Tuning a minibinder against Campylobacter ACC deaminase

The target, 1-aminocyclopropane-1-carboxylate (ACC) deaminase from Campylobacter: MQIEPICFRGRRFWILRDDLIGGEFNGNKARKLAYFLNSNLANRIISYGSSQSNAMYSISVLARLRGIKFIYFTHHICDFLLNNPCGNYAAALKNGMDIRISKNPLKSAQNECKSRDIFIPEGVAMSEAEMGFEDQARIIVDFAKKNDIKFDIFLPSGTGCSAAFLAKNLSDMSVWTTPCVGDSHYLKKQILALDPLSKVNIINPPRKYHFGKLYSEIYEIYKELLYSCGVEFELLYDGVGWLTLMANLNAFKNDILYIHQGGMLGNITLLERYKRKFNI

The starting binder, 70 residues long: MKEVFEYLAKYGFNDEEAEVIIKYVADDDGIDLSEKPEEVAEKILKVLKEMDPLELDNLLKDARAILESR

Here is the predicted structure of the unmutated complex.
């Protein structure tokens, strides 16, 4: 059973517990990487992104499980992480990640990549990621039919890959998302690059939350969901997600299905940073 | 303001990215960018130096996304 109800601020929401799947992948990234678990032999995996990325960690799991090398380009690794490895960074290093600093990580990753390597763009924003979302769509459709429910589906986005491919595999249910990185223009551009015919609905947060900046209302809604509903959400994306959802409830005509994408290793460092900043 | 750019350069921001971050900080923390440059720089630096290094790292990603969308 992957879909469960919660009551939050007097309203019912449905939660797809993708945070609980994937074993070592720690959630939804297992869907993004599903194609590669059973694909043809590769020499190496080459990727790029931030040194705190959930995708970075999940790719490191893939590489270890397949017994192949993983090279990851990042713009910067702060002294704190170098001296005190933690979260996704520490976990990916334990899995054998070869992390390299570059002024232009995308270009460096492209230049490193050879014909028999697997190139995985930031956020796993590539067509091969769709396969795992076909299964996600089937789970949602089957549950909706069994329970005679129609969903409006909501999830926060970085690259928009998850929202794009879920929407592509649904015919009768709307998918809604919000930009956690950049703005809605950036997000729409990314989604259309993956699916030019995408019908994903983009809805803005009630204000611009700059990615990674610490806001007291993000911490407070995280805490309220945990305390009142017993569900721990991810602080970097889900805080913006829930704030956006709650500010826009009138846009949704059907029961709301929120997709919990997991990535909970990031909370370890984020919670300590919130406690320090807000004297908790 | 030169000192703000120098500080951010240590964390991998180029000048364009730094300009985005300066505006983010000013908007969030109510800093009037039209004031004397020395006073603005001092206020911006105080906020930046209080930020966790991991926070700055994520803000770099956000700044890049905004610039790519332009």
């Amino acid at each position: 059973m992957q879909i469960e109800p919660i009551c939050f601020r007097g309203r019912r929401f449905w939660i797809l517990r993708d945070d609980l799947i994937g074993g070592e992948f720690n959630g939804n990234k297992a869907r993004k990487l599903a194609y590669f678990l059973n694909s043809n032999l590769a020499n190496r995996i080459i990727s790029y992104g931030s040194s705190q990325s959930n995708a970075m960690y999940s790719i490191s799991v893939l590489a270890r499980l397949r017994g192949i090398k993983f090279i990851y380009f990042t713009h910067h690794i702060c002294d704190f992480l170098l001296n005190n490895p933690c979260g996704n960074y520490a976990a990916a290093l334990k899995n054998g990640m070869d992390i390299r600093i570059s002024k232009n990580p995308l270009k460096s990753a492209q230049n490193e990549c050879k014909s028999r390597d697997i190139f995985i763009p930031e956020g796993v924003a590539m067509s091969e990621a769709e396969m795992g979302f076909e299964d996600q769509a089937r789970i949602i459709v089957d549950f909706a039919k069994k329970n005679d429910i129609k969903f409006d589906i909501f999830l926060p986005s970085g690259t928009g890959c998850s929202a794009a491919f879920l929407a592509k595999n649904l015919s009768d249910m709307s998918v809604w998302t919000t930009p956690c990185v950049g703005d809605s223009h950036y997000l729409k551009k990314q989604i259309l690059a993956l699916d030019p015919l995408s019908k994903v609905n983009i809805i803005n947060p009630p204000r611009k939350y700059h990615f990674g900046k610490l806001y007291s209302e993000i911490y407070e809604i995280y805490k309220e969901l945990l305390y009142s509903c017993g569900v721990e959400f991810e602080l970097l994306y889900d805080g913006v997600g829930w704030l956006t959802l709650m500010a826009n409830l009138n846009a949704f005509k059907n029961d709301i299905l929120y997709i919990h994408q997991g990535g909970m290793l990031g909370n370890i460092t984020l919670l300590e940073r919130y406690k320090r900043k807000f004297n908790i | 303001m030169k000192e703000v750019f120098e500080y951010l350069a240590k964390y991998g921001f180029n000048d364009e990215e730094a300009e985005v971050i300066i505006k983010y900080v000013a908007d969030d923390d109510g800093i009037d960018l039209s004031e004397k440059p020395e006073e603005v720089a001092e206020k911006i630096l105080k906020v930046l130096k209080e930020m966790d290094p991991l926070e700055l790292d994520n803000l770099l990603k956000d700044a890049r996304a905004i610039l790519e969308s332009r």

The site centres on a target loop running from R207 to Y215, rich in basic and aromatic side chains. Around it lie target Q52, H75, F80, L81, V181, Y186, R273 and K277. The binder lays its fourth helix across this surface, with its second helix also reaching the loop.

Every structure and binding effect here is computed, and none is measured. Each variant is built on and compared with the template, the leading design at that point. Mutations always refer to the binder.

1. Is complex formation favoured or disfavoured by L59D? Result: Disfavoured, the prediction says. In helix 4, binder L59 rests against target H210, whereas aspartate only grazes target F211 and K213. Binder E55 also loses its hydrogen bond to the target L214 backbone. A short, charged side chain seems a poor replacement for leucine's nonpolar surface.

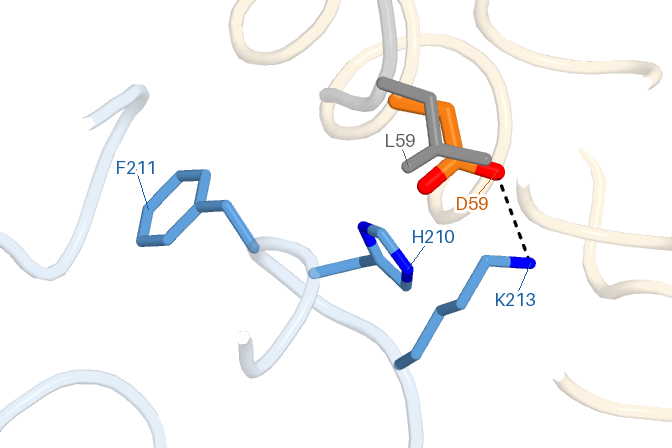
L59D beside target H210, F211 and K213, with the old side chain gray, the new one orange and target residues blue. Only one of the repeated predictions is pictured each time, with dashes for its possible hydrogen bonds; the text counts only contacts that most of the models share.

2. Suppose F13M/D28L were introduced. What would happen to binding? Result: It would probably weaken greatly. Binder loop position 13 makes no lasting target contact either way. In helix 2, D28 forms salt bridges with target R207 and K213 and a hydrogen bond with Y215. Leucine gives these up, leaning on target H210 and K213 instead. That is a plausible cause, though F13M may contribute.

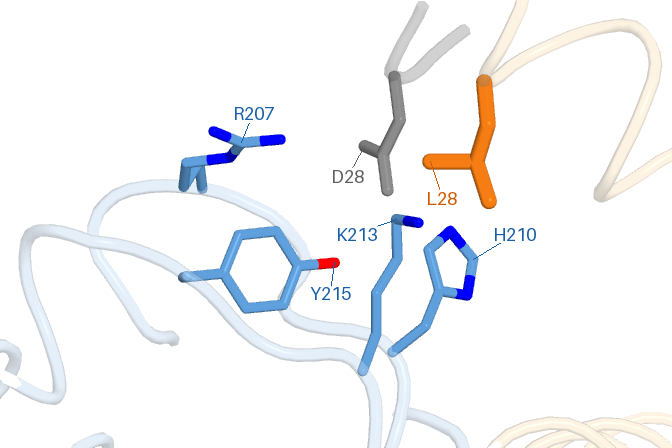
D28L with target R207, H210, K213 and Y215.

3. With E55R/L59F, does the binder become less sticky? Result: Yes, it is predicted to be less sticky. Binder E55, in helix 4, pairs with target K277, touches K213 and hydrogen-bonds to the L214 backbone. Arginine finds no stable partner, perhaps repelled by these lysines. F59 only brushes target H210 and F211, so either mutation could be responsible.

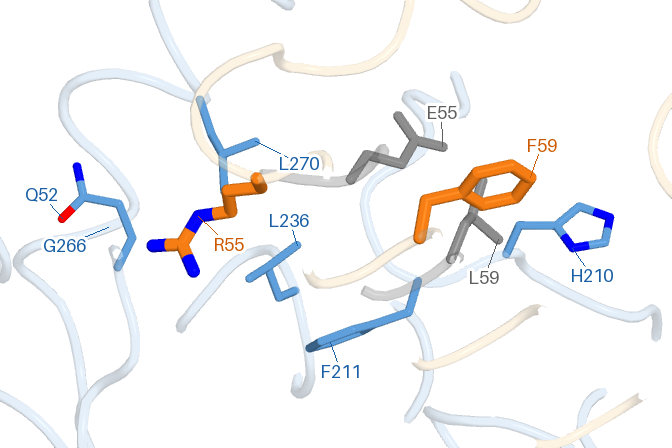
E55R/L59F near target Q52, H210 and F211, with the old binder laid onto the new pose.

4. Which direction does affinity move with P53L/E55R? Result: Sharply downward, by prediction. Binder P53, early in helix 4, sits against target C78 and F80. The variant cannot be placed reliably, so its contacts are unknown. Changing that nonpolar fit and reversing the charge at position 55 could both matter.

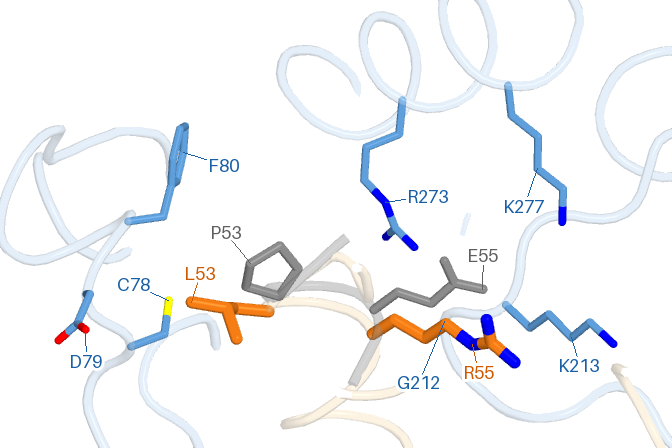
P53L/E55R with target C78, F80, K213, R273 and K277.

5. Is the binder improved by Y24W/N58E? Result: It appears not; predicted binding hardly changes. Tryptophan in helix 2 meets target H210 as tyrosine does, and glutamate in helix 4 lies against target F211 and G212 like asparagine. Binder D62 gains a hydrogen bond to the target F211 backbone, without evident benefit. The template stays.

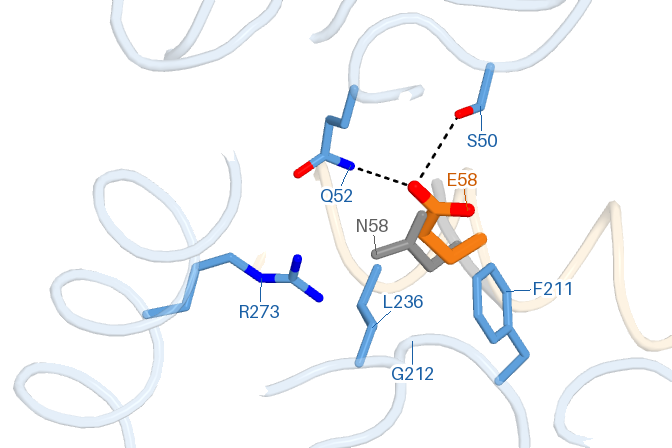
N58E with target Q52, F211, G212 and R273.

6. Does D28V weaken or strengthen the association? Result: It weakens the modelled association. Valine touches target H210 but cannot reproduce aspartate's links to target R207, K213 and Y215. This single mutation suggests that nonpolar contact is a poor trade for those polar interactions.

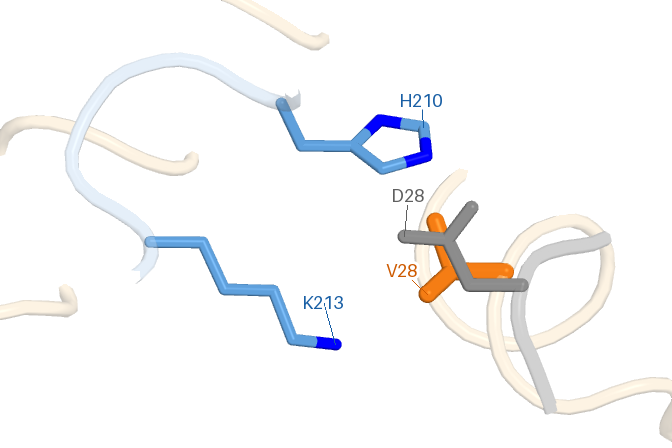
D28V with target H210 and K213, the old binder laid onto the new pose.

7. Is complex formation favoured or disfavoured by L60F? Result: Disfavoured in the model. Both side chains contact target H75 from helix 4, but binder R64 no longer nestles against that histidine, while binder N58 gains a hydrogen bond to target Q52. The bulkier ring may disturb the fit, though the contacts give no clear explanation.

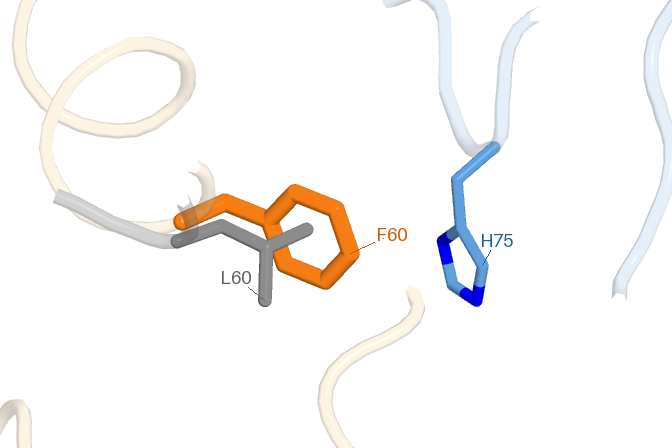
L60F beside target H75.

8. Suppose E55L were introduced. What would happen to binding? Result: It would probably weaken drastically. No dependable binding arrangement emerges. Leucine can offer neither glutamate's salt bridge to target K277 nor its hydrogen bond to the L214 backbone. Together with the arginine variants, this points to a preference for an acid here.

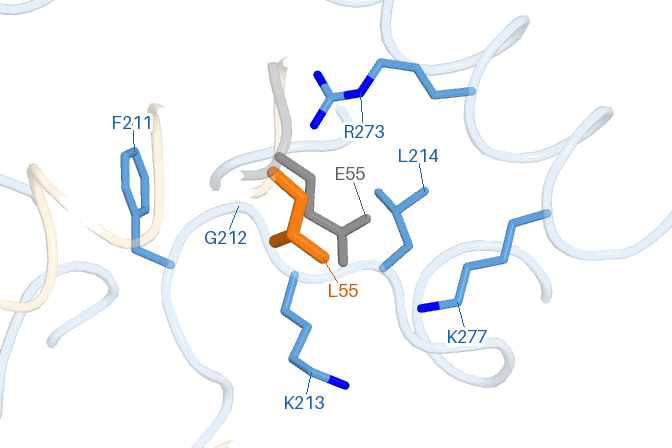
E55L near target K213, L214, R273 and K277, with the variant laid onto the earlier design's pose.

9. With Y24M, does the binder become less sticky? Result: No, it is predicted to become stickier. Methionine keeps the contact with target H210 and also reaches K213, while binder I66 loses touch with target D183. A flexible chain may settle against this loop better than an aromatic ring. Y24M joins the template.

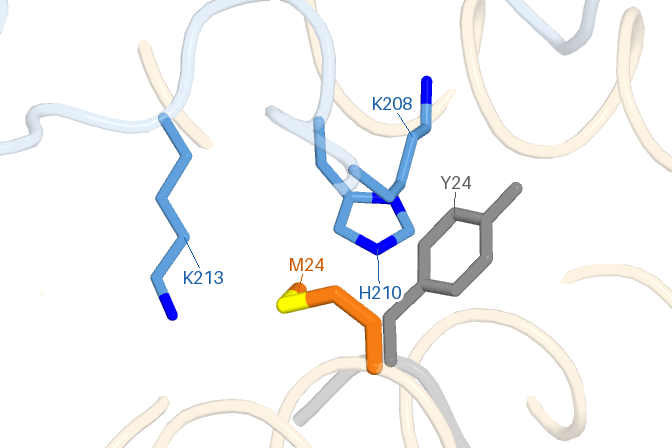
Y24M with target K208, H210 and K213.

10. Which direction does affinity move with D28Q? Result: Downward, as computed. Glutamine hydrogen-bonds to target K213, Y215 and the K208 backbone, but the salt bridges with R207 and K213 disappear. Since even a well-connected polar replacement falls short, the negative charge itself probably matters.

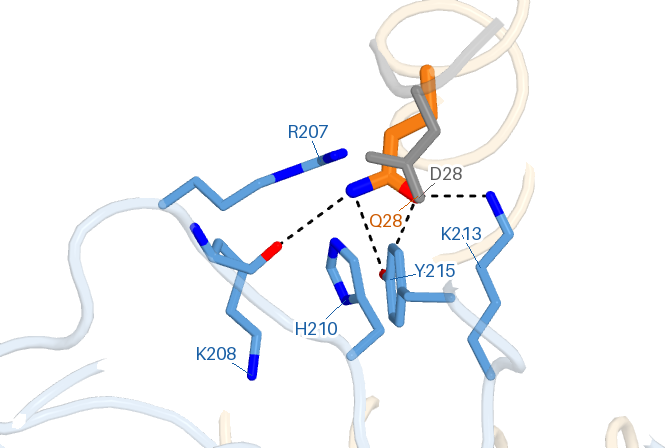
D28Q with target R207, K208, K213 and Y215.

11. Is the binder improved by K61E? Result: It appears not; predicted binding worsens. Binder K61, in helix 4, stretches along target V181 and F211. Glutamate keeps only the F211 contact and brings a negative charge close to target E122, where repulsion is likely.

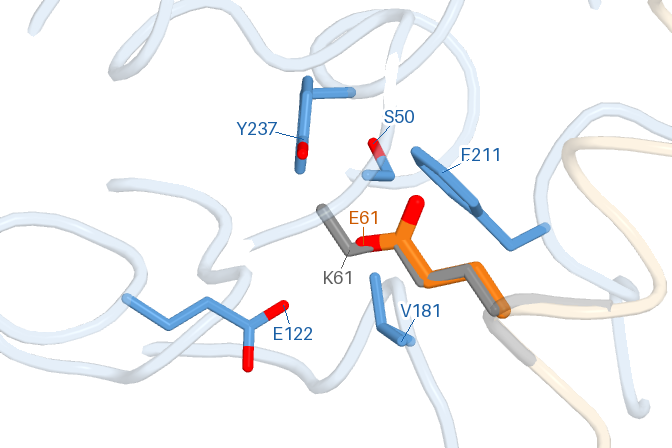
K61E with target E122, V181 and F211.

12. Does L54T/L59V weaken or strengthen the association? Result: It is expected to weaken it. Binder L54, in helix 4, contacts target Q52, F80, L81 and R273, and its backbone hydrogen-bonds to Q52. Threonine merely touches that glutamine. V59 gains a backbone hydrogen bond with target F211 but leaves H210. Lost nonpolar coverage is a likely cost, though neither mutation is isolated.

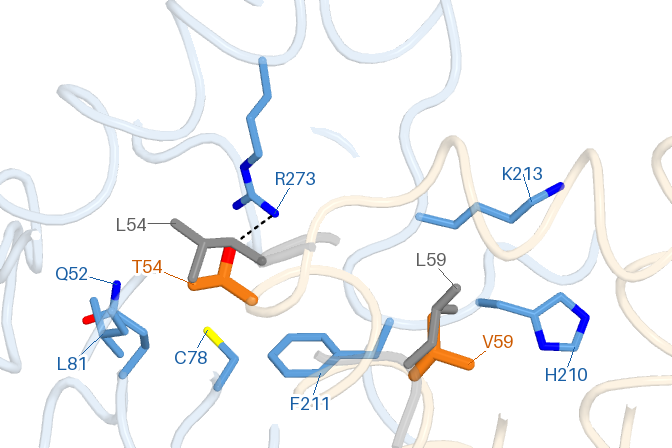
L54T/L59V with target Q52, L81, H210, F211 and R273.

13. Is complex formation favoured or disfavoured by D28M/P53M? Result: Strongly disfavoured, by prediction. The binder's placement becomes too uncertain to read contacts from. The pair removes the acid facing target R207 and K213 along with the proline against target F80. The lost charge fits earlier results, but P53M may add to the damage.

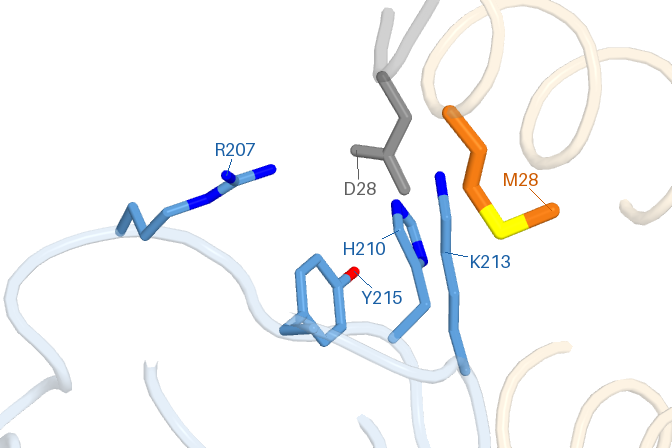
D28M with target R207, H210, K213 and Y215.

14. Suppose D52S/E68K were introduced. What would happen to binding? Result: It would likely improve. In the loop before helix 4, binder D52 pairs with target R273 and R276, whereas serine scarcely reaches R273. That arginine now forms a salt bridge with binder E55 and a hydrogen bond with the binder E50 backbone, although E55 loses its hydrogen bond to target L214. At the helix's far end, K68 keeps the contact with target Y186 and adds a backbone hydrogen bond to K189. Either change could explain the gain, and both enter the template.

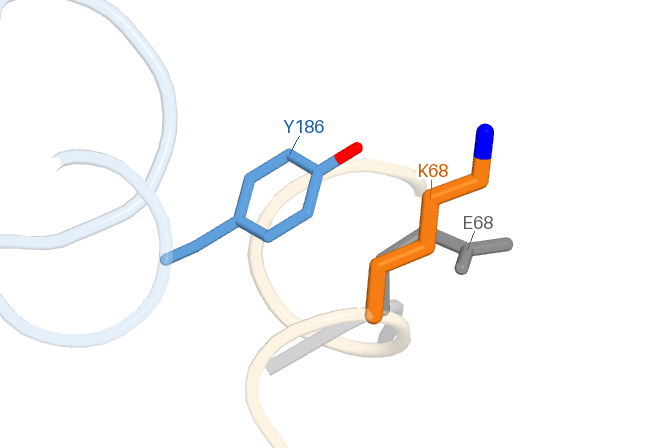
E68K beside target Y186.

15. With N58G, does the binder become less sticky? Result: Yes, less sticky in the model. Asparagine lies against target F211 and G212, which glycine hardly reaches. Binder E55 regains links to target K213, L214 and K277, but other backbone hydrogen bonds to target Q52 and R273 vanish. Given that glutamate is tolerated in variant 5, position 58 probably needs a side chain to fill the space, and glycine may also loosen the helix.

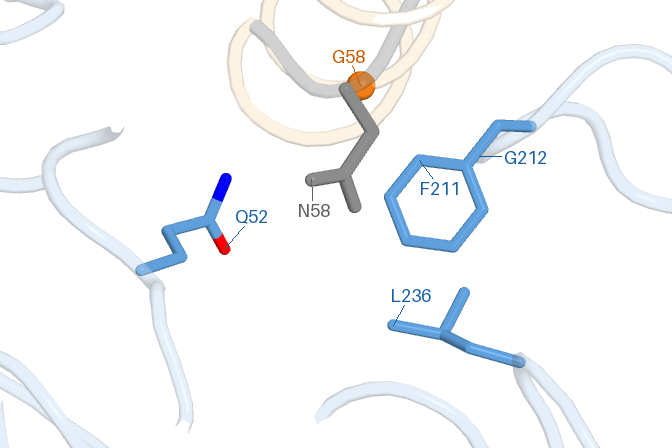
N58G with target Q52, F211, G212 and L236.

16. Which direction does affinity move with R64Q? Result: Nowhere much; predicted affinity stays put. Binder R64, in helix 4, touches and hydrogen-bonds to target H75, while glutamine holds no lasting contact. Elsewhere, binder S69 gains a hydrogen bond to target H185 and binder D28 touches target K213. The arginine's contribution may be small or offset by these gains. The template keeps R64.

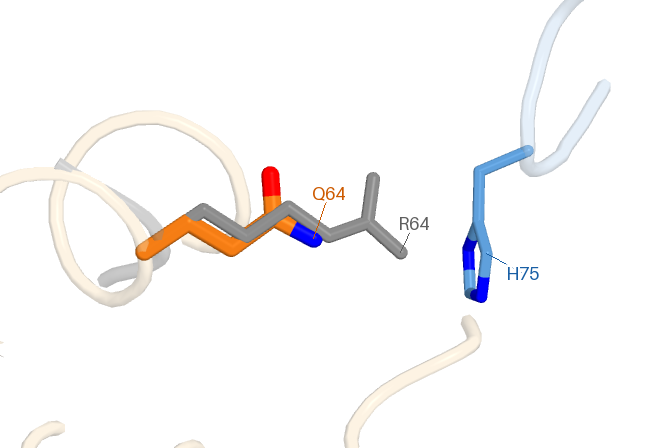
R64Q beside target H75.

The best design carries Y24M/D52S/E68K. Its predicted binding is far better than the starting binder's, and its interface is modelled with confidence.

The final sequence: MKEVFEYLAKYGFNDEEAEVIIKMVADDDGIDLSEKPEEVAEKILKVLKEMSPLELDNLLKDARAILKSR

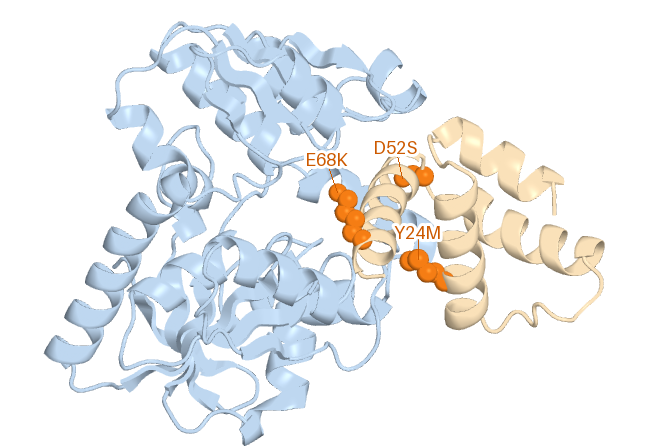
The whole final complex, with the target pale blue, the binder pale orange and the side chains that differ from the start as orange spheres.

So what does this target want? The predictions favour acids facing its basic patches: binder D28 for target R207 and K213, and binder E55 near target R273 and K277. Binder D62 also pairs with target K208, though no variant tests it. Not every salt bridge is essential, since serine at binder position 52 is favoured together with lysine at 68.

Around those charges, the predictions favour flexible methionine at binder position 24 and leucine at 59 against target H210, leucine at 60 by target H75, and lysine at 61 along target V181 and F211. Binder P53 and L54 cover the patch around target F80 and look worth keeping, although they are only changed in paired mutations. Position 58 appears to accept asparagine or glutamate, and 64 tolerates glutamine.

The changes the predictions argue against are removing the negative charge at binder position 28 or 55, placing an acid at 59 or 61, swapping in phenylalanine at 60, and trimming 58 to glycine.